Designing a minibinder against the chaperone NapD

How can a helix grip a beta sheet whose face mixes oily side chains, a glycine, tyrosines and acidic groups? A binder must cover the nonpolar surface without crowding it, while leaving polar groups either a partner or access to water. That is the problem this site on NapD, a chaperone from Betaproteobacteria, poses for a helical minibinder of 67 residues.

Target sequence: MNISGVVVRCRPDQSCHVQTALAAMEGVEVHAASEDGHLVVTIDREGSRDAADTYVALHDIDSVLSVSLVYAYDDAGDDIPGLFNKETQS

Starting binder: SRMEAVELLWQLLAYVAAHAKLKERGASRGVLRNPRNKALETIREIEALPGMTPEEIRMKNEGRRAV

The predicted pose of the binder on its target:
Amino acid sequence: MNISGVVVRCRPDQSCHVQTALAAMEGVEVHAASEDGHLVVTIDREGSRDAADTYVALHDIDSVLSVSLVYAYDDAGDDIPGLFNKETQS
Amino acid sequence: SRMEAVELLWQLLAYVAAHAKLKERGASRGVLRNPRNKALETIREIEALPGMTPEEIRMKNEGRRAV
Repeated sequence: MNISGVVVRCRPDQSCHVQTALAAMEGVEVHAASEDGHLVVTIDREGSRDAADTYVALHDIDSVLSVSLVYAYDDAGDDIPGLFNKETQS
Repeated sequence: SRMEAVELLWQLLAYVAAHAKLKERGASRGVLRNPRNKALETIREIEALPGMTPEEIRMKNEGRRAV
């Protein structure tokens, strides 16, 4: 189980459109939305790769200005969180 | 600043939503403790912001809050 809490910012006049697009995505749920374009979203996917792909796809929704990962839990991936890993081997 | 408080409030809601989703999925109390503690810490950060704590205490005599 991989569960993330995310804040999405979008153009305020497009909030309903963005909510509809989010609701169509697998494992994505909108919990709160404001008229100023803030949305609280959870991503609930079975694997960390699917969760990462979902998170990246949020950025592709029309009228989305930013996506901020606030919290993530992965019960299998404490050892391998492909989601948000730093690939940089510095 | 006021914008910083607003962003912390949205961050708080995201912790709360993640906690609710974890609980819905049957996460143990140990697992639930982490997002709960992060939410509580976020509240303390909001309360510690200069414009929130001292100001919200009072605006009383200005006569527009006893409504």

All structures and outcomes here come from computation, and none has been measured in the laboratory. Each trial edits the parent sequence, meaning the best design so far, and edits carry forward only when they improve on it.

Problem: What does Q11L+Y15F+L22V+N34E do to the starting design?

Solution: It gives a far poorer predicted binder, with no reliable placement on NapD. In the parent sequence, Gln11 and Tyr15 cover the target's Val70, Leu22 meets its Met1, Ile3 and Tyr73, and Asn34 hydrogen bonds to its Tyr71. The shorter valine may lose reach, but no edit can be singled out.

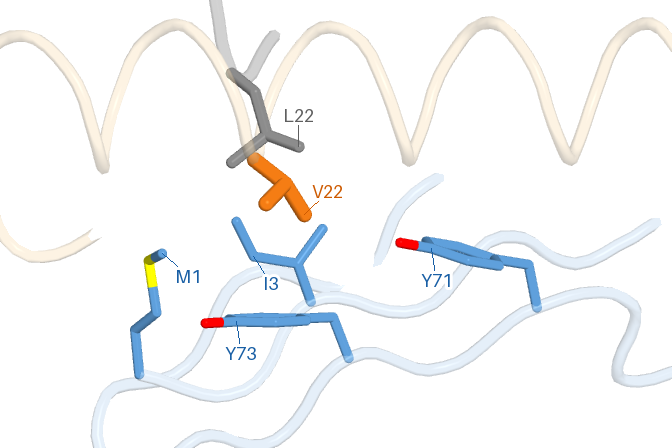
L22V beside target Met1, Ile3, Tyr71 and Tyr73, with the old side chain gray, the new one orange and target residues blue. The close-ups each come from a single predicted structure, whose polar contacts are dashed; some don't hold up in repeat predictions, and the text doesn't count them.

Problem: Does the charge reversal E45R, in the second helix, matter?

Solution: Predicted binding is about the same. Neither side chain makes lasting contact with NapD, and Glu45 stays.

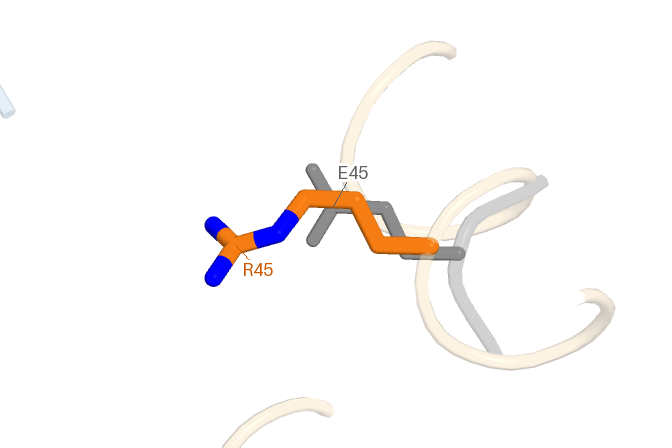
E45R, with no target residue near enough to draw.

Problem: How does M3P+W10L+Q11E+L22F fare in the first helix?

Solution: The variant is a much poorer predicted binder, and its position on the target is uncertain. It removes Trp10, which lies against NapD's Val7, Ser34, His38 and Val40. Losing that broad ring is a plausible cause, although proline could also disturb the helix, and the other edits both alter interface residues.

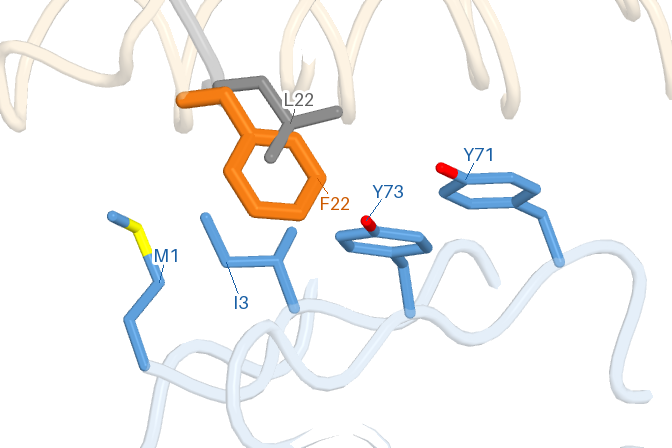
L22F with target Met1, Ile3, Tyr71 and Tyr73.

Problem: What follows from Q11F+R25Y+V31F+K38N?

Solution: A far poorer predicted binder results, without a dependable model of the complex. Tyrosine cannot reproduce the salt bridge from binder Arg25 to target Asp44. The phenylalanines may also crowd NapD's Val70 and Tyr73, and asparagine may fall short of its Tyr71.

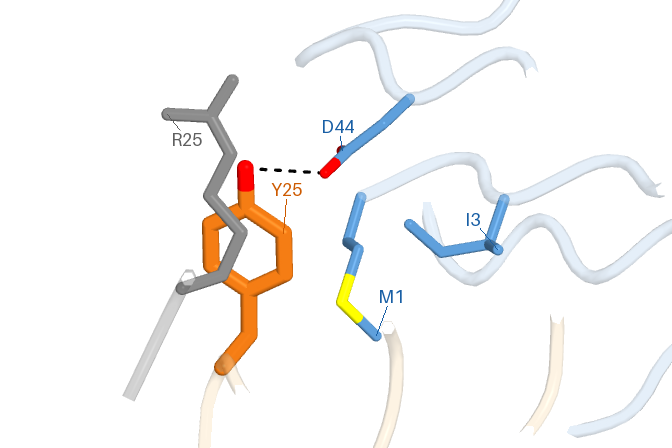
R25Y with target Met1, Ile3 and Asp44.

Problem: What happens with Q11M alone?

Solution: It makes a comparable predicted binder and is not kept. Methionine rests on target Val70 just as glutamine does, suggesting that either flexible chain can cover it.

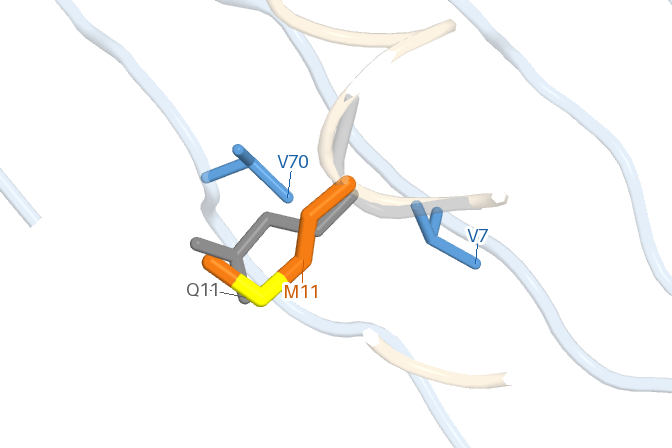
Q11M with target Val7 and Val70.

Problem: What is the effect of the loop edit L49T?

Solution: The design is a better predicted binder, and Thr49 joins the parent sequence. Neither leucine nor the smaller, more polar threonine steadily touches NapD, so contacts do not explain the gain.

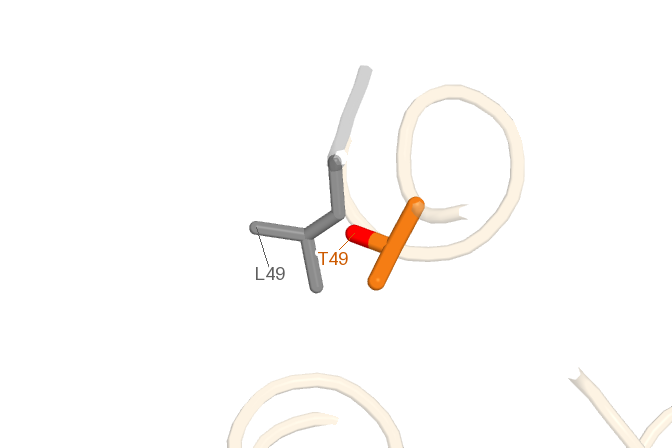
L49T, with no target residue close enough to show.

Problem: How does E62D, in the third helix, compare?

Solution: It is a poorer predicted binder. The edit shortens the side chain while keeping its charge, and since neither acid engages the target, the interface offers no explanation.

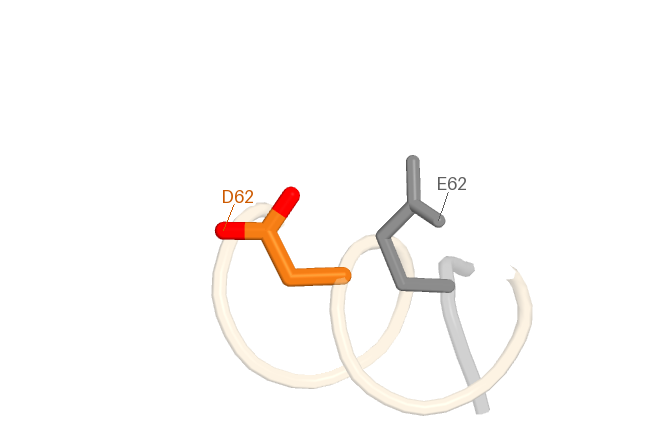
E62D, with the old binder overlaid on the new pose and no target residue nearby.

Problem: What does A27I do in the loop after the first helix?

Solution: It produces a far poorer predicted binder. Alanine only grazes target Met1, whereas isoleucine packs against Met1 and Tyr73. Some contacts form elsewhere, but binder Tyr15, Arg25 and Val31 lose target Val70, Ile3 and Tyr73, respectively. The added bulk appears to displace existing packing.

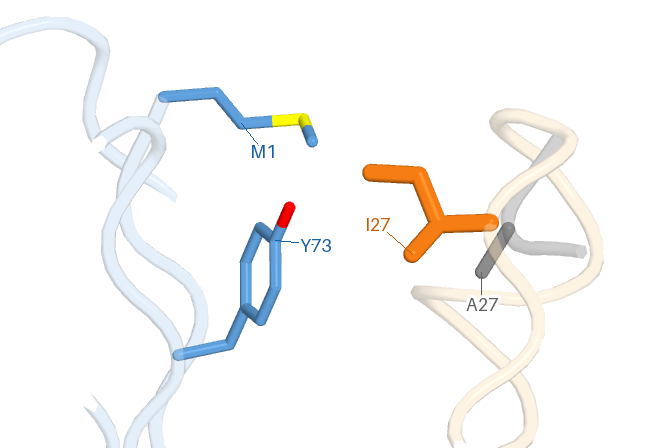
A27I with target Met1 and Tyr73.

Problem: How does N34E, in the second helix, behave on its own?

Solution: This is a better predicted binder and becomes the parent sequence. Glutamate keeps the hydrogen bond to target Tyr71 and also lies against that residue, perhaps thanks to its extra length. Binder Trp10 meanwhile gains contact with NapD's Ala32 and Ala33. An edit from an unfavorable combination can therefore help alone.

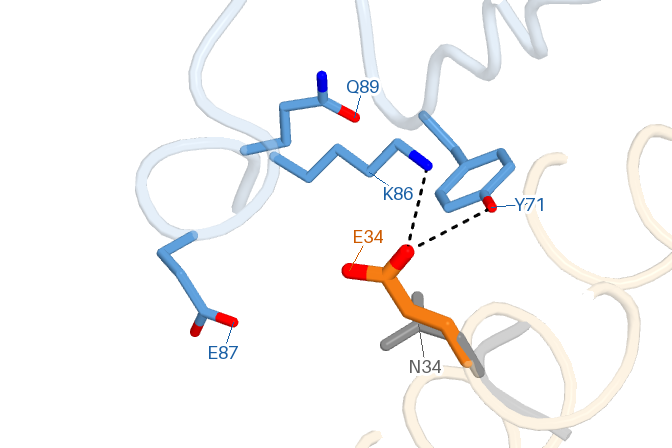
N34E with target Tyr71, Lys86, Glu87 and Gln89.

Problem: What comes of Y15R in the first helix?

Solution: The result is a far poorer predicted binder that cannot be placed with confidence. Tyr15 covers the target's Val70 and Tyr71, and a flexible, charged arginine probably suits that largely nonpolar patch badly.

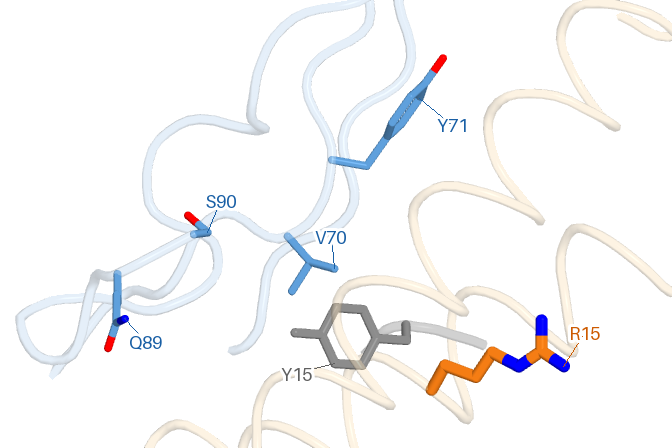
Y15R with target Val70, Tyr71, Gln89 and Ser90.

Problem: Does K23R, in the same helix, change anything?

Solution: Predicted binding hardly moves, so Lys23 remains. The positive charge is preserved, and neither residue has a steady partner on NapD.

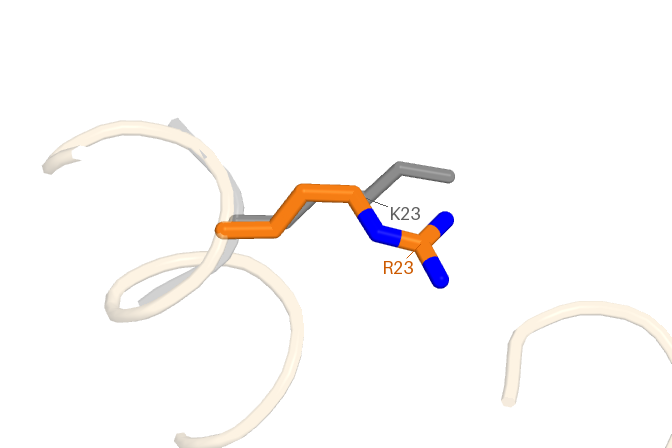
K23R, with no target residue in drawing range.

Problem: Where does A18L+L22V+R25M+P35I leave the design?

Solution: It becomes a much poorer predicted binder. Leu18 packs more fully than alanine against target Ile3, Gly5 and Tyr71, and Ile35 still meets Tyr71. However, Val22 loses NapD's Met1 and Tyr73, while Met25 gives up its Ile3 and the salt bridge to its Asp44. Binder Trp10 and Ala14 also shed contacts. Together these losses seem to outweigh the gains, which include a salt bridge from binder Glu7 to target Arg9.

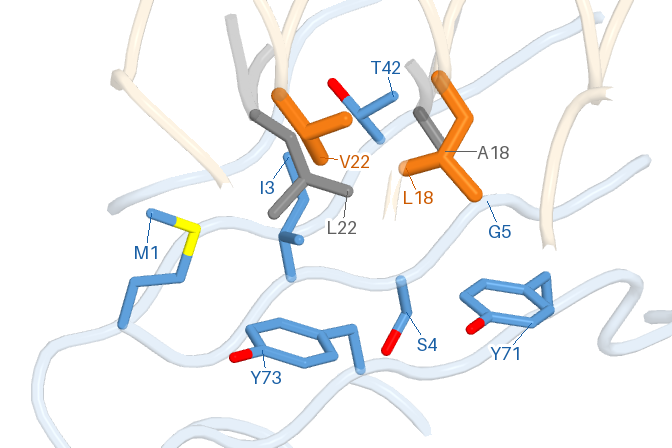
A18L+L22V with target Met1, Ile3, Gly5, Tyr71 and Tyr73 among the residues shown.

Problem: What if E34Q removes a negative charge?

Solution: The variant is a similar predicted binder, and Glu34 stays. Glutamine retains the hydrogen bond to target Tyr71 without the packing, so neither that packing nor the charge appears essential.

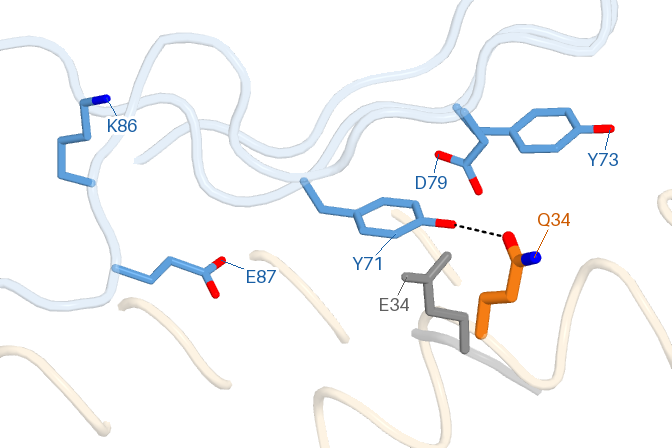
E34Q with target Tyr71, Tyr73, Asp79, Lys86 and Glu87.

Problem: How does the first helix respond to A14M?

Solution: The edit makes a far poorer predicted binder. Ala14 sits against NapD's Gly5 and Val70, and methionine reaches its Val6 and Val40 as well. Yet binder Trp10 loses target Val7 and Ala33, and binder Gln11 leaves Val70. The longer side chain probably props the helix away from the sheet.

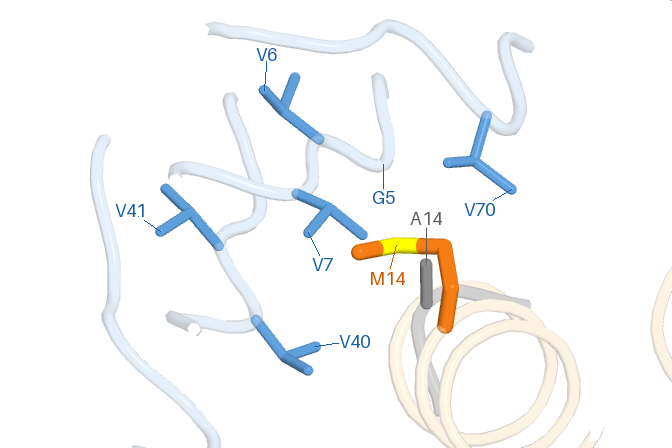
A14M with target Gly5, Val6, Val7, Val40, Val41 and Val70.

Problem: What does K23R+E34N+E45R+M52L do?

Solution: It yields a better predicted binder, and all four edits enter the parent sequence. The restored Asn34 touches target Glu87 instead of Tyr71, and binder Trp10 gains target Leu39. The other edited positions, including 52 in a loop, have no lasting target contact before or after. K23R and E45R are each neutral alone in earlier backgrounds, and the source of the gain is unresolved.

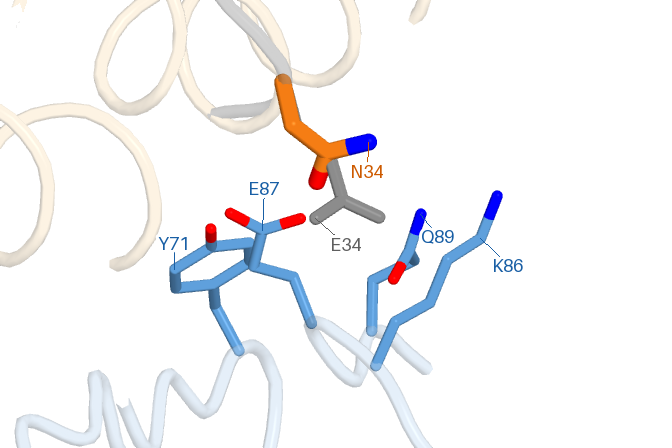
E34N with target Tyr71, Lys86, Glu87 and Gln89.

Problem: How does Q11E+Y15L+N34E+P35V compare?

Solution: It is roughly as good a predicted binder and is not adopted. Glu11, Leu15 and Val35 preserve the packing on NapD's Val70 and Tyr71, and Glu34 trades target Glu87 for the Tyr71 hydrogen bond. Other contacts come and go. In this combination at least, a nonpolar side chain without a ring can serve at position 15.

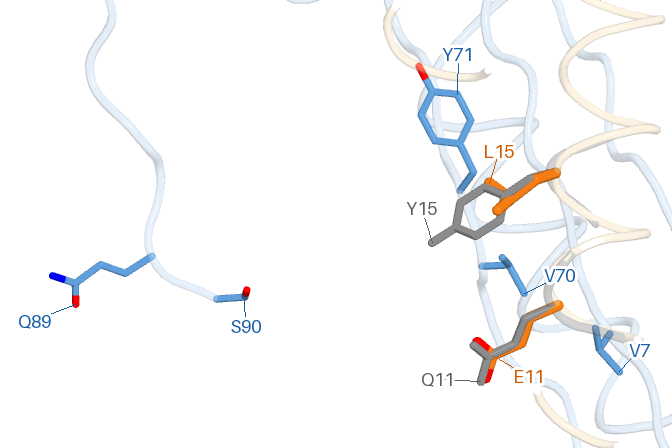
Y15L+Q11E with target Val7, Val70, Tyr71, Gln89 and Ser90.

Problem: What is the outcome of A14L?

Solution: Leucine gives a far poorer predicted binder. Like methionine, it adds target Val6 and Val40 while binder Gln11 loses Val70, and binder Trp10 here parts from NapD's Val7 and Leu39. The repeated pattern suggests there is little room over target Gly5.

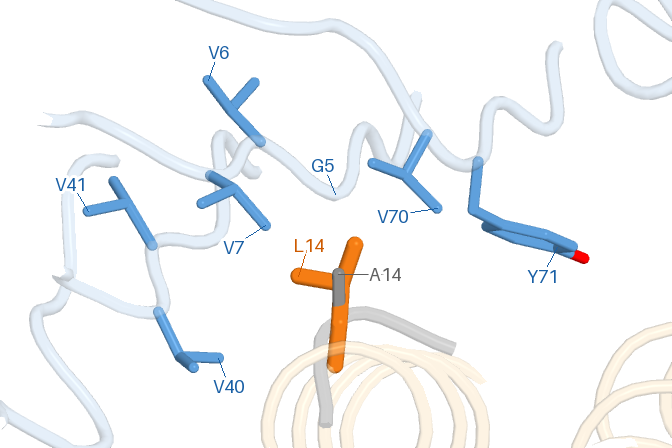
A14L with target Gly5, Val6, Val7, Val40, Val41, Val70 and Tyr71.

Problem: Does N34S make a difference?

Solution: Predicted binding is essentially unchanged, and Asn34 is retained. Serine hydrogen bonds to target Tyr71 in place of asparagine's contact with Glu87, consistent with a position that accepts several polar side chains.

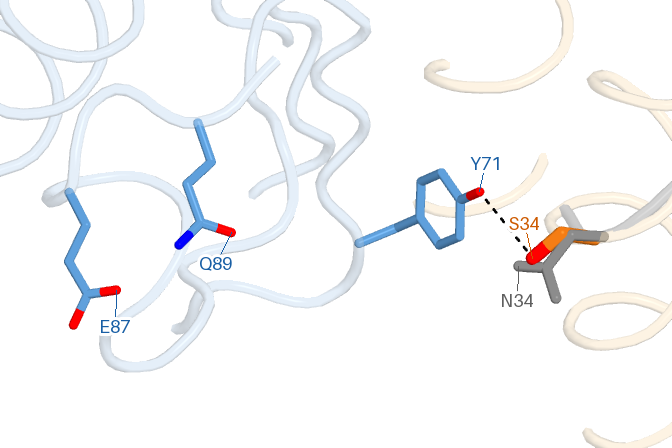
N34S with target Tyr71, Glu87 and Gln89.

Problem: What results from Q11E+L13P+R25K+K38A?

Solution: The design is a much poorer predicted binder. Glu11 still meets target Val70 and Lys25 keeps the salt bridge to target Asp44, but Ala38 loses lysine's contact with target Gln89. Pro13 presses on NapD's Val40, which leucine only brushes, while binder Trp10 loses target Ala32, Ala33 and Leu39. Proline lacks a backbone NH and may distort the helix, though its effect is not isolated.

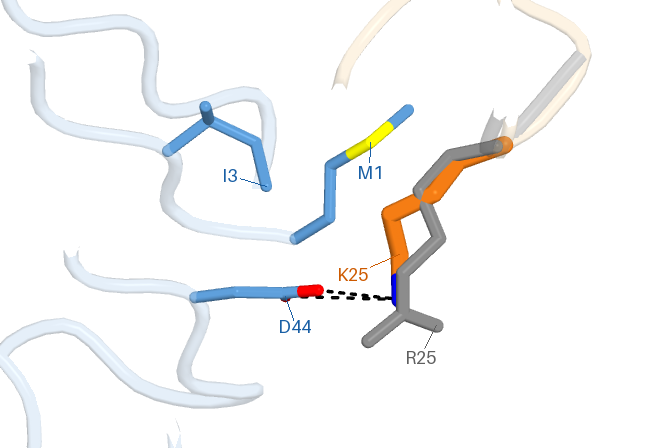
R25K with target Met1, Ile3 and Asp44.

The best design overall is K23R+E45R+L49T+M52L, a far better predicted binder than the start, with a confidently modelled interface. None of these four residues steadily touches NapD, so their direct contacts cannot account for the improvement.

Final sequence: SRMEAVELLWQLLAYVAAHAKLRERGASRGVLRNPRNKALETIRRIEATPGLTPEEIRMKNEGRRAV

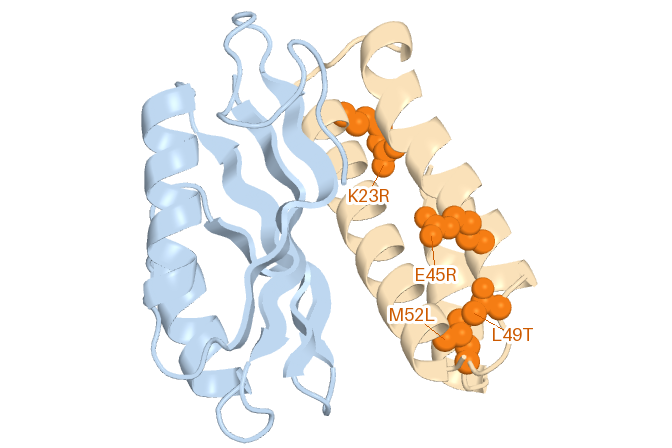
The final complex, with NapD pale blue, the binder pale orange and side chains that differ from the start as orange spheres.

The predictions favor a binder whose first helix lies close along the sheet. In the best design, the broad ring of Trp10 spreads over the target patch around Val7 and Val40, small Ala14 fits over target Gly5, and Tyr15 covers target Val70 and Tyr71, a job leucine can also do in one combination. Farther along, Leu22 supplies nonpolar reach to NapD's Met1, Ile3 and Tyr73, while the positive Lys21 and Arg25 pair with its Glu29 and Asp44. From the second helix, Val31 and Pro35 rest on the target's tyrosines. Single edits support the preferences at binder positions 14 and 15, whereas the rest are inferred from modelled contacts and combined edits. Positions 11 and 34 are more permissive, with the first accepting glutamine or methionine and the second several polar residues.

The predictions disfavor bulk at binder positions 14 and 27, arginine at 15 and, for unclear reasons, aspartate at 62. Less certainly, they disfavor proline in the first helix, shrinking Trp10 or Leu22, and removing the positive charge at 25. Above all, they favor side chains that fit without costing their neighbors their hold on the sheet.